The target was a bacterial NADH-quinone oxidoreductase.

Target sequence (residues unprefixed): MPAPETAMMINVDAPKAAETCLKLRESGFSVLTMLTAKCKDDGFEMVYMLDNWETRERVFVFAFLSAHDPKIRSLTPDWEAADWLEREVYDMFGITFEGHPNLKRIITPENFTGHPLRKDFTDTD

Starting antibody Fv (H: heavy, L: light, each numbered sequentially): VH: EVQLVESGGGLVQPGGSLRLSCATSGYTKTHHNIHWMRQAPGKGLEWVAGIGYPNGKPSHNQRFMDRFTISVDKSTSTAYMQMNSLRAEDTAVYYCARSSFVIVDGTLVLYWVWGQGTLVTVSS VL: DIQMTQSPSSLSASVGDRVTITCRASQDLDFDLNWYQQKPGKAPKLLIYYSDTLQSGVPSRFSGSGSGTDYTLTISSLQPEDFATYYCQQEDIPTSTFGQGTKVEIK

Computed backbone of the complex, before any changes:
Amino acid sequence: MPAPETAMMINVDAPKAAETCLKLRESGFSVLTMLTAKCKDDGFEMVYMLDNWETRERVFVFAFLSAHDPKIRSLTPDWEAADWLEREVYDMFGITFEGHPNLKRIITPENFTGHPLRKDFTDTD
Amino acid sequence: EVQLVESGGGLVQPGGSLRLSCATSGYTKTHHNIHWMRQAPGKGLEWVAGIGYPNGKPSHNQRFMDRFTISVDKSTSTAYMQMNSLRAEDTAVYYCARSSFVIVDGTLVLYWVWGQGTLVTVSS
Amino acid sequence: DIQMTQSPSSLSASVGDRVTITCRASQDLDFDLNWYQQKPGKAPKLLIYYSDTLQSGVPSRFSGSGSGTDYTLTISSLQPEDFATYYCQQEDIPTSTFGQGTKVEIK
Repeated sequence: MPAPETAMMINVDAPKAAETCLKLRESGFSVLTMLTAKCKDDGFEMVYMLDNWETRERVFVFAFLSAHDPKIRSLTPDWEAADWLEREVYDMFGITFEGHPNLKRIITPENFTGHPLRKDFTDTD
Repeated sequence: EVQLVESGGGLVQPGGSLRLSCATSGYTKTHHNIHWMRQAPGKGLEWVAGIGYPNGKPSHNQRFMDRFTISVDKSTSTAYMQMNSLRAEDTAVYYCARSSFVIVDGTLVLYWVWGQGTLVTVSS
Repeated sequence: DIQMTQSPSSLSASVGDRVTITCRASQDLDFDLNWYQQKPGKAPKLLIYYSDTLQSGVPSRFSGSGSGTDYTLTISSLQPEDFATYYCQQEDIPTSTFGQGTKVEIK
């Protein structure tokens, strides 16, 4: 992938995050390069990184999730590239993706307790 | 600044055909959507067809069956609508419109440009 | 295919009145709903997009709200230039649909 010439950042409310990403895809940001989360003191920050390879532009979409019952609309039904990425975030952080057709763990075992990248995680074997 | 100019409207007999054109002035490199809308005299707005530029697939309002077809010529930045088997109820002002999402100061902004419209009259 | 129903079809109001127009869709629009103003002989003018975001240059007396299938345009204090027909529009590539319109007339 060529290096982007510009990078832009937008913050959106969590309920609008998925549709915002789809509108950006419509506008030419058709490569979903990253979908991840960062643990914050009071919740999680969703991070979507979208690239337009024709114009060499990059956009970051940020959405905050509260720590209590973190959930957000899945991109997967409309954007297959999100499938594995959302499952990884679910596995690592316990963020649920509403509407994901097959949201299950991919790195940790199915019977694993907790989510390894949460700040409150304790490995108890 | 982007401007859209429709042409190709006029008087046609029932069963006839017309090809509408939508010329774009002003430079654009970004992805956008091009639409045809119509408004019959005294009636509301109606979406007819749309197409993503540069590489989108066309979409057509099923109400018109296959009588109207949108297309785009990338080399001239001109959109077209082929209108076949015209009927009296197709009499309307036909608008070309362009929509795109852009980012301005960390905000996603919807940008619409409408043409002035071209009148199509279907009458014997 | 999405069907859009506006209410009311027309209304009479005085300058200074609060005006509310609703749009109901046959399925969830996920905020993909725009509001337009149209005056006779003119192309439509976008007022609100993405359910609640005010277009640049549109007066702050216009606001939008809603989610799912139910969306609302509000004019907080009607001005003389606001007498027009208002349309809601669903925009979701590859399709789009307009409501039937709401005519706002002077009382």

All structures and changes in binding reported here were predicted, not measured.

## Step 1: H:N33F/L:I93R

H:N33 in CDR-H1 had no steady target contact, and L:I93 in CDR-L3 rested against E26. Modeling suggested that the binder gained affinity upon these swaps, and both were kept.

H:F33 now packed against E26, and L:R93 formed a salt bridge with it despite lying near positive K23. H:L108 also picked up K23. Better engagement of E26 probably helped, though neither swap was tested alone.

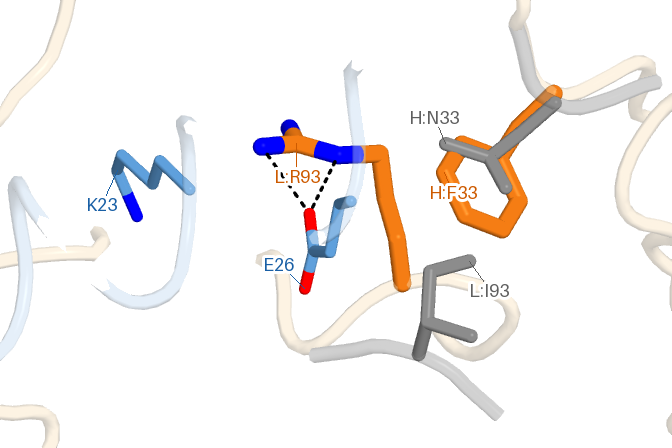
H:N33F/L:I93R near K23 and E26, with old side chains gray, new ones orange and target residues blue. Dashes in these pictures mark polar contacts in a single prediction; some don't hold up in repeat predictions, and the text doesn't count them.

## Step 2: L:Y50L/L:D52L

In CDR-L2, L:Y50 hydrogen-bonded to K16 and T20 and lay against K16, E19 and K23, while L:D52 formed a salt bridge with K16. The variant's predicted hold on the target was far weaker than that of the best design so far, and it was dropped.

It could not be placed reliably on the target. Leucine offers neither hydroxyl nor charge, so lost polar contacts were a plausible cause.

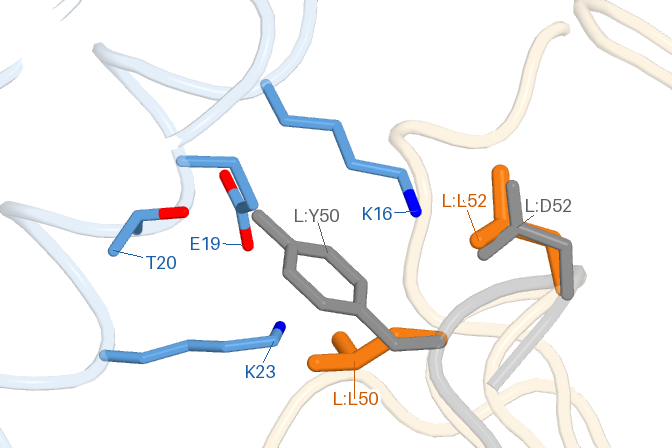
L:Y50L/L:D52L laid onto the earlier design's pose, beside K16, E19, T20 and K23.

## Step 3: H:F101W/L:D32W

H:F101 in CDR-H3 leaned on K23 and made a backbone hydrogen bond to S27. L:D32 in CDR-L1 paired with K23 but sat near acidic E19. The variant showed greatly reduced predicted binding and was discarded.

No trustworthy pose emerged. Tryptophan may have been too bulky for the polar site around L:32, but this step could not separate the swaps.

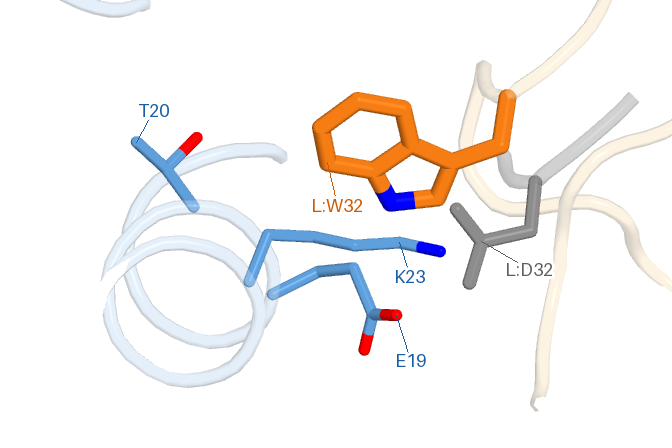
L:D32W beside E19, T20 and K23.

## Step 4: L:D32S/L:D92R

L:D32 still bridged to K23 close to E19, and L:D92 in CDR-L3 had no lasting contact. Modeling indicated a large gain in affinity, and this became the best design so far.

L:S32 hydrogen-bonded to both E19 and K23. L:R92 sat near like-charged R73, which gained a salt bridge from L:D28, while L:R93 touched L22 and approached positive R25. A small neutral side chain probably relieved repulsion from E19 while still engaging K23, although the credit belonged to the pair.

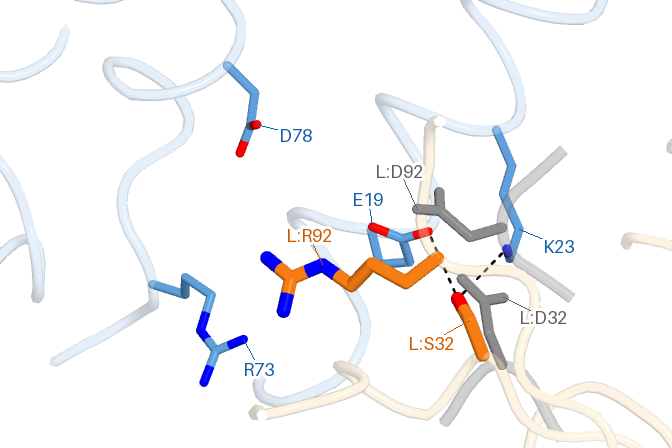
L:D32S/L:D92R with E19, K23, R73 and D78.

## Step 5: H:N55Y/H:L108Y

H:N55 in CDR-H2 only grazed E54, whereas H:L108 in CDR-H3 packed against K23 and L24. With two tyrosines, the computed hold was much weaker, and neither was kept.

The binding pose was uncertain. One possibility was that tyrosine did not fit where leucine had met the target helix.

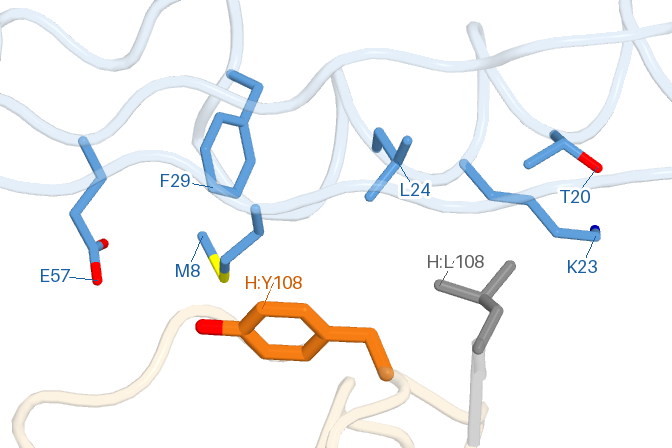
H:L108Y laid onto the earlier design's pose, among residues including M8, T20, K23 and L24.

## Step 6: L:F31D/L:D52S

L:F31 in CDR-L1 covered P15 and K16, and L:D52 paired with the charge of K16. The variant showed sharply reduced binding in the prediction and was set aside.

No dependable complex was obtained. Removing both the ring and the salt bridge probably loosened the grip around K16.

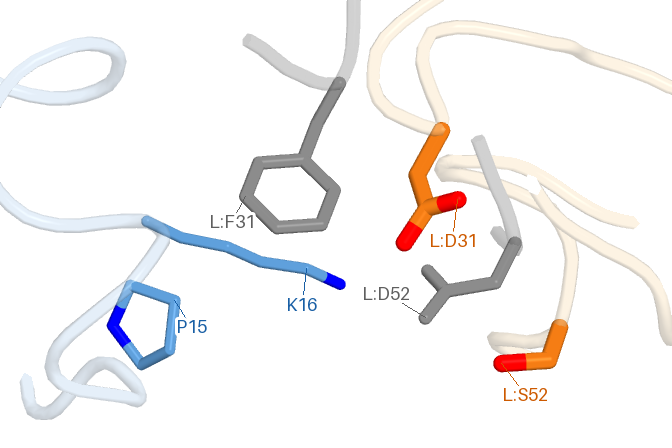
L:F31D/L:D52S beside P15 and K16.

## Step 7: L:E91D

L:E91 in CDR-L3 made no consistent contact. Modeling suggested that shortening it raised affinity, and the swap was carried forward.

L:D91 only brushed K23. The shorter acid may have sat more favorably near that lysine, but so faint a contact did not establish the reason.

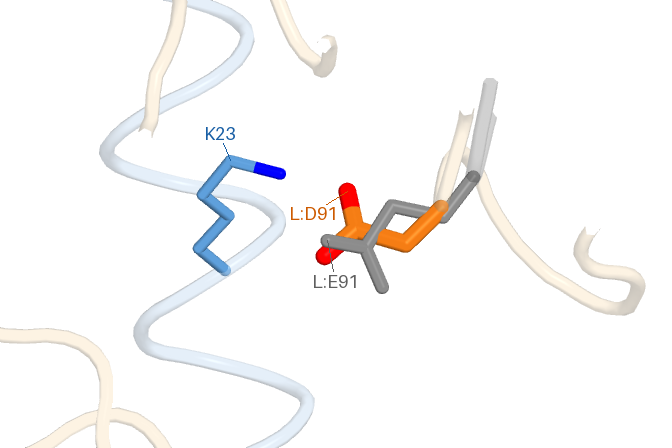
L:E91D near K23.

## Step 8: H:H31A/H:G106L

H:H31 in CDR-H1 lay against S27 and G28 and hydrogen-bonded to E54. H:G106 in CDR-H3 skimmed M9, I10 and N11. The variant's modeled hold was far weaker, so both swaps were dropped.

H:A31 retained only S27, while H:L106 packed against M9 and made a backbone-to-backbone hydrogen bond with N11. The lost histidine contacts may have outweighed these additions, though a cost from leucine could not be excluded.

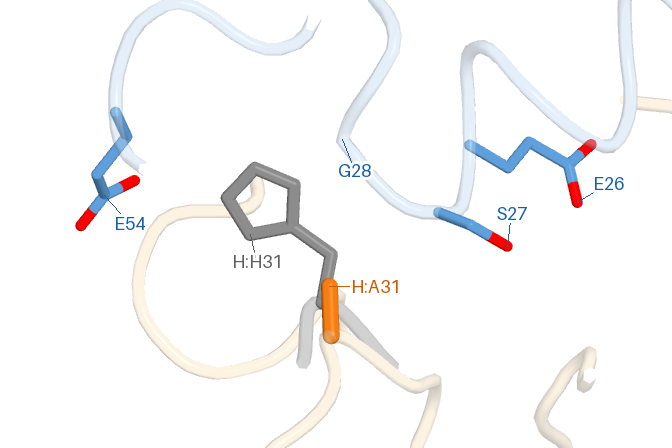
H:H31A with E26, S27, G28 and E54.

## Step 9: L:F31W/L:D52F

L:F31 rested on P15 and K16, with L:D52 again supplying the salt bridge to K16. The variant showed far poorer predicted binding and was not kept.

Its placement was unresolved. As in steps 2 and 6, the acid at L:52 was gone, suggesting a shared cause, although each variant also altered an aromatic contact.

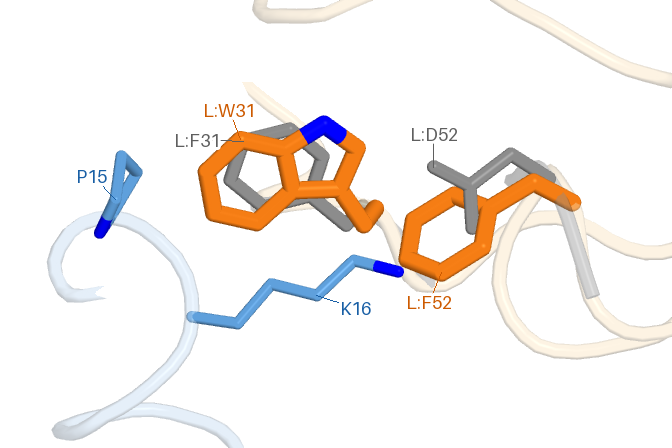
L:F31W/L:D52F laid onto the earlier design's pose, beside P15 and K16.

## Step 10: H:G106N

H:G106 lightly touched the strand from M9 to N11. Modeling suggested that the binder retained about the same affinity with asparagine, and glycine stayed.

H:N106 settled against M9, a contact that apparently added little.

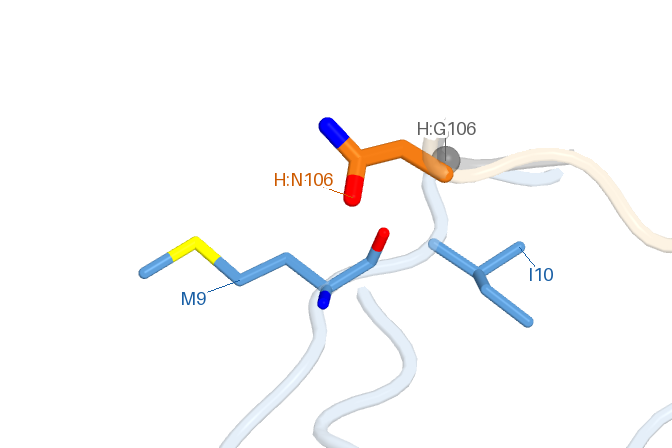
H:G106N beside M9 and I10.

## Step 11: H:F101W/L:D30E

H:F101 contacted K23 and, through its backbone, S27. L:D30 in CDR-L1 bridged to R73 but also pressed against like-charged E19. The predicted hold was stronger, making this the best design so far.

H:W101 preserved the phenylalanine's contacts. L:E30 kept the salt bridge and packing without the close charge opposition to E19, while H:F33 lost its packing against E26 and L:R93 left L22. The longer acid may have eased repulsion, or the larger ring may have covered K23 better. Tolerance of H:W101 here also pointed toward L:D32W as the problem in step 3.

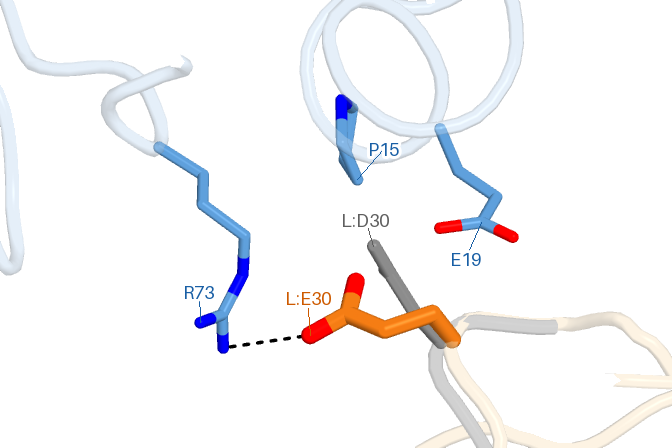
L:D30E with P15, E19 and R73.

## Step 12: H:Y111E/L:P94N

Neither H:Y111 in CDR-H3 nor L:P94 in CDR-L3 touched the target steadily. The variant showed essentially unchanged predicted binding and was not adopted.

The new residues also lacked steady contacts, which probably explained the result. L:R93 stopped packing against E26 without evident cost.

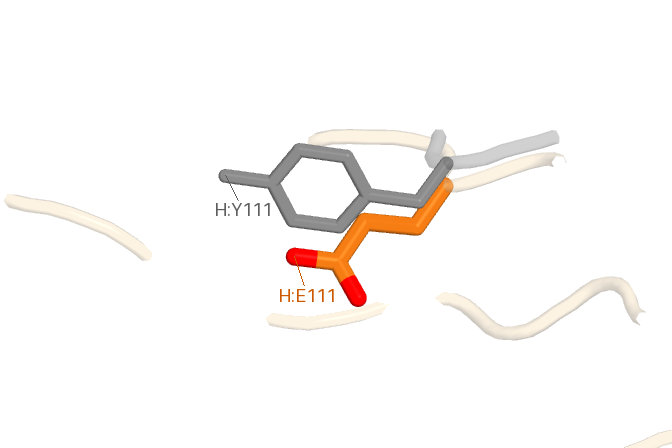
H:Y111E, with no target residue close enough to be drawn.

## Step 13: H:G52N/H:G106N

H:G52 in CDR-H2 had no stable contact, and H:G106 barely reached M9, I10 and N11. Modeling indicated similar affinity after the swaps, so both glycines remained.

H:N52 found no partner, and H:N106 again met M9, consistent with step 10.

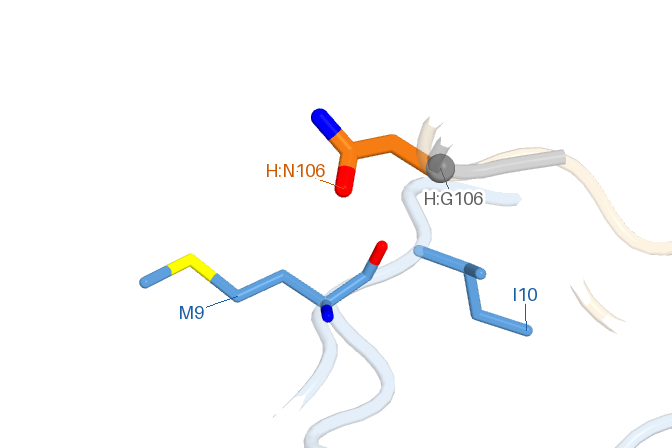
H:G106N near M9 and I10.

## Step 14: H:G52N/H:I103V

H:G52 lacked a steady partner, whereas H:I103 in CDR-H3 nestled against M8, I10, L24 and V59. The computed hold was about the same, and the best design so far stood.

H:N52 remained unengaged, and H:V103 kept only M8 and I10. Partial coverage of this hydrophobic patch seemed sufficient.

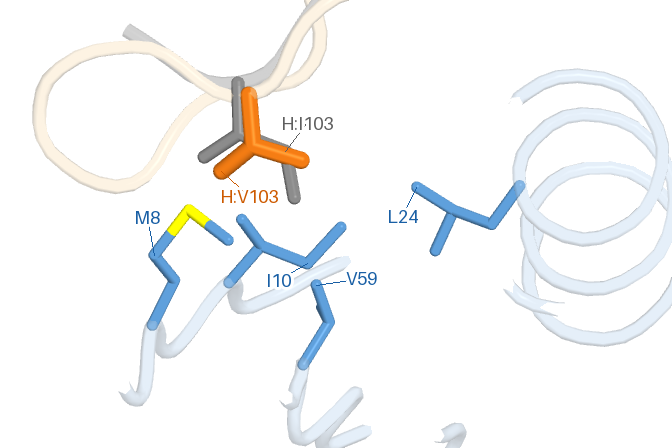
H:I103V among M8, I10, L24 and V59.

## Step 15: H:F33W/H:G106S

By now H:F33 only grazed E26, as H:G106 did the strand from M9 to N11. The variant showed roughly unchanged binding in the model and was not carried forward.

H:W33 still scarcely reached E26, and H:S106 hydrogen-bonded to the M9 backbone. Both sites were perhaps too peripheral for these swaps to matter.

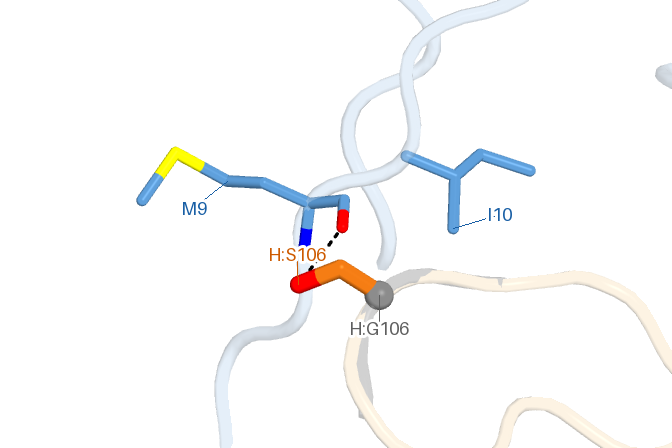
H:G106S beside M9 and I10.

## Final design

The best design overall came from step 11 and was predicted to bind far better than the start, with a confidently modeled interface. It carried H:N33F/H:F101W and L:D30E/L:D32S/L:E91D/L:D92R/L:I93R.

Final sequence: VH: EVQLVESGGGLVQPGGSLRLSCATSGYTKTHHFIHWMRQAPGKGLEWVAGIGYPNGKPSHNQRFMDRFTISVDKSTSTAYMQMNSLRAEDTAVYYCARSSWVIVDGTLVLYWVWGQGTLVTVSS VL: DIQMTQSPSSLSASVGDRVTITCRASQDLEFSLNWYQQKPGKAPKLLIYYSDTLQSGVPSRFSGSGSGTDYTLTISSLQPEDFATYYCQQDRRPTSTFGQGTKVEIK

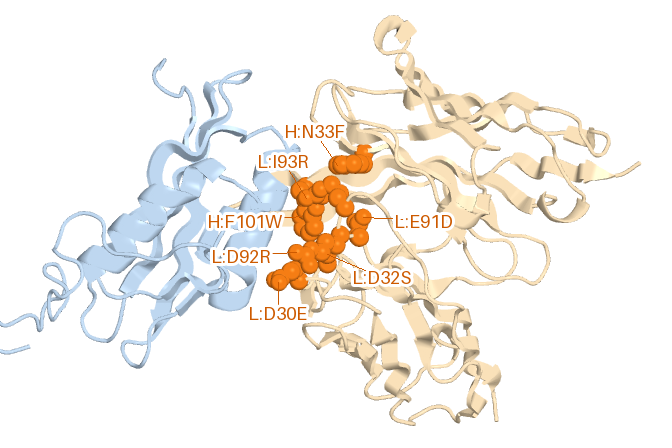
The final complex, with the target pale blue, the binder pale orange and side chains changed from the start as orange spheres.

## What the predictions favored

The interface centered on the target helix from P15 to S27. On the light chain, the predictions favored aromatics at L:31 and L:50 and an acid at L:52 around K16. They also favored a small neutral hydrogen-bonding residue at L:32 between E19 and K23, glutamate at L:30 toward R73, and aspartate at L:91. Arginines at L:92 and L:93 arrived in favorable pairs, the latter facing E26. Of the retained swaps, only L:E91D was tested alone.

On the heavy chain, the favored arrangement had histidine at H:31 reaching E54, an aromatic at H:101 against K23, isoleucine or valine at H:103 on the hydrophobic patch, and leucine at H:108 against L24. Extra contacts from H:106 brought no predicted gain.

The changes to avoid, all inferred from paired swaps, were stripping the acid or aromatics around K16, adding bulk at L:32 or H:108, and trimming H:31 to alanine.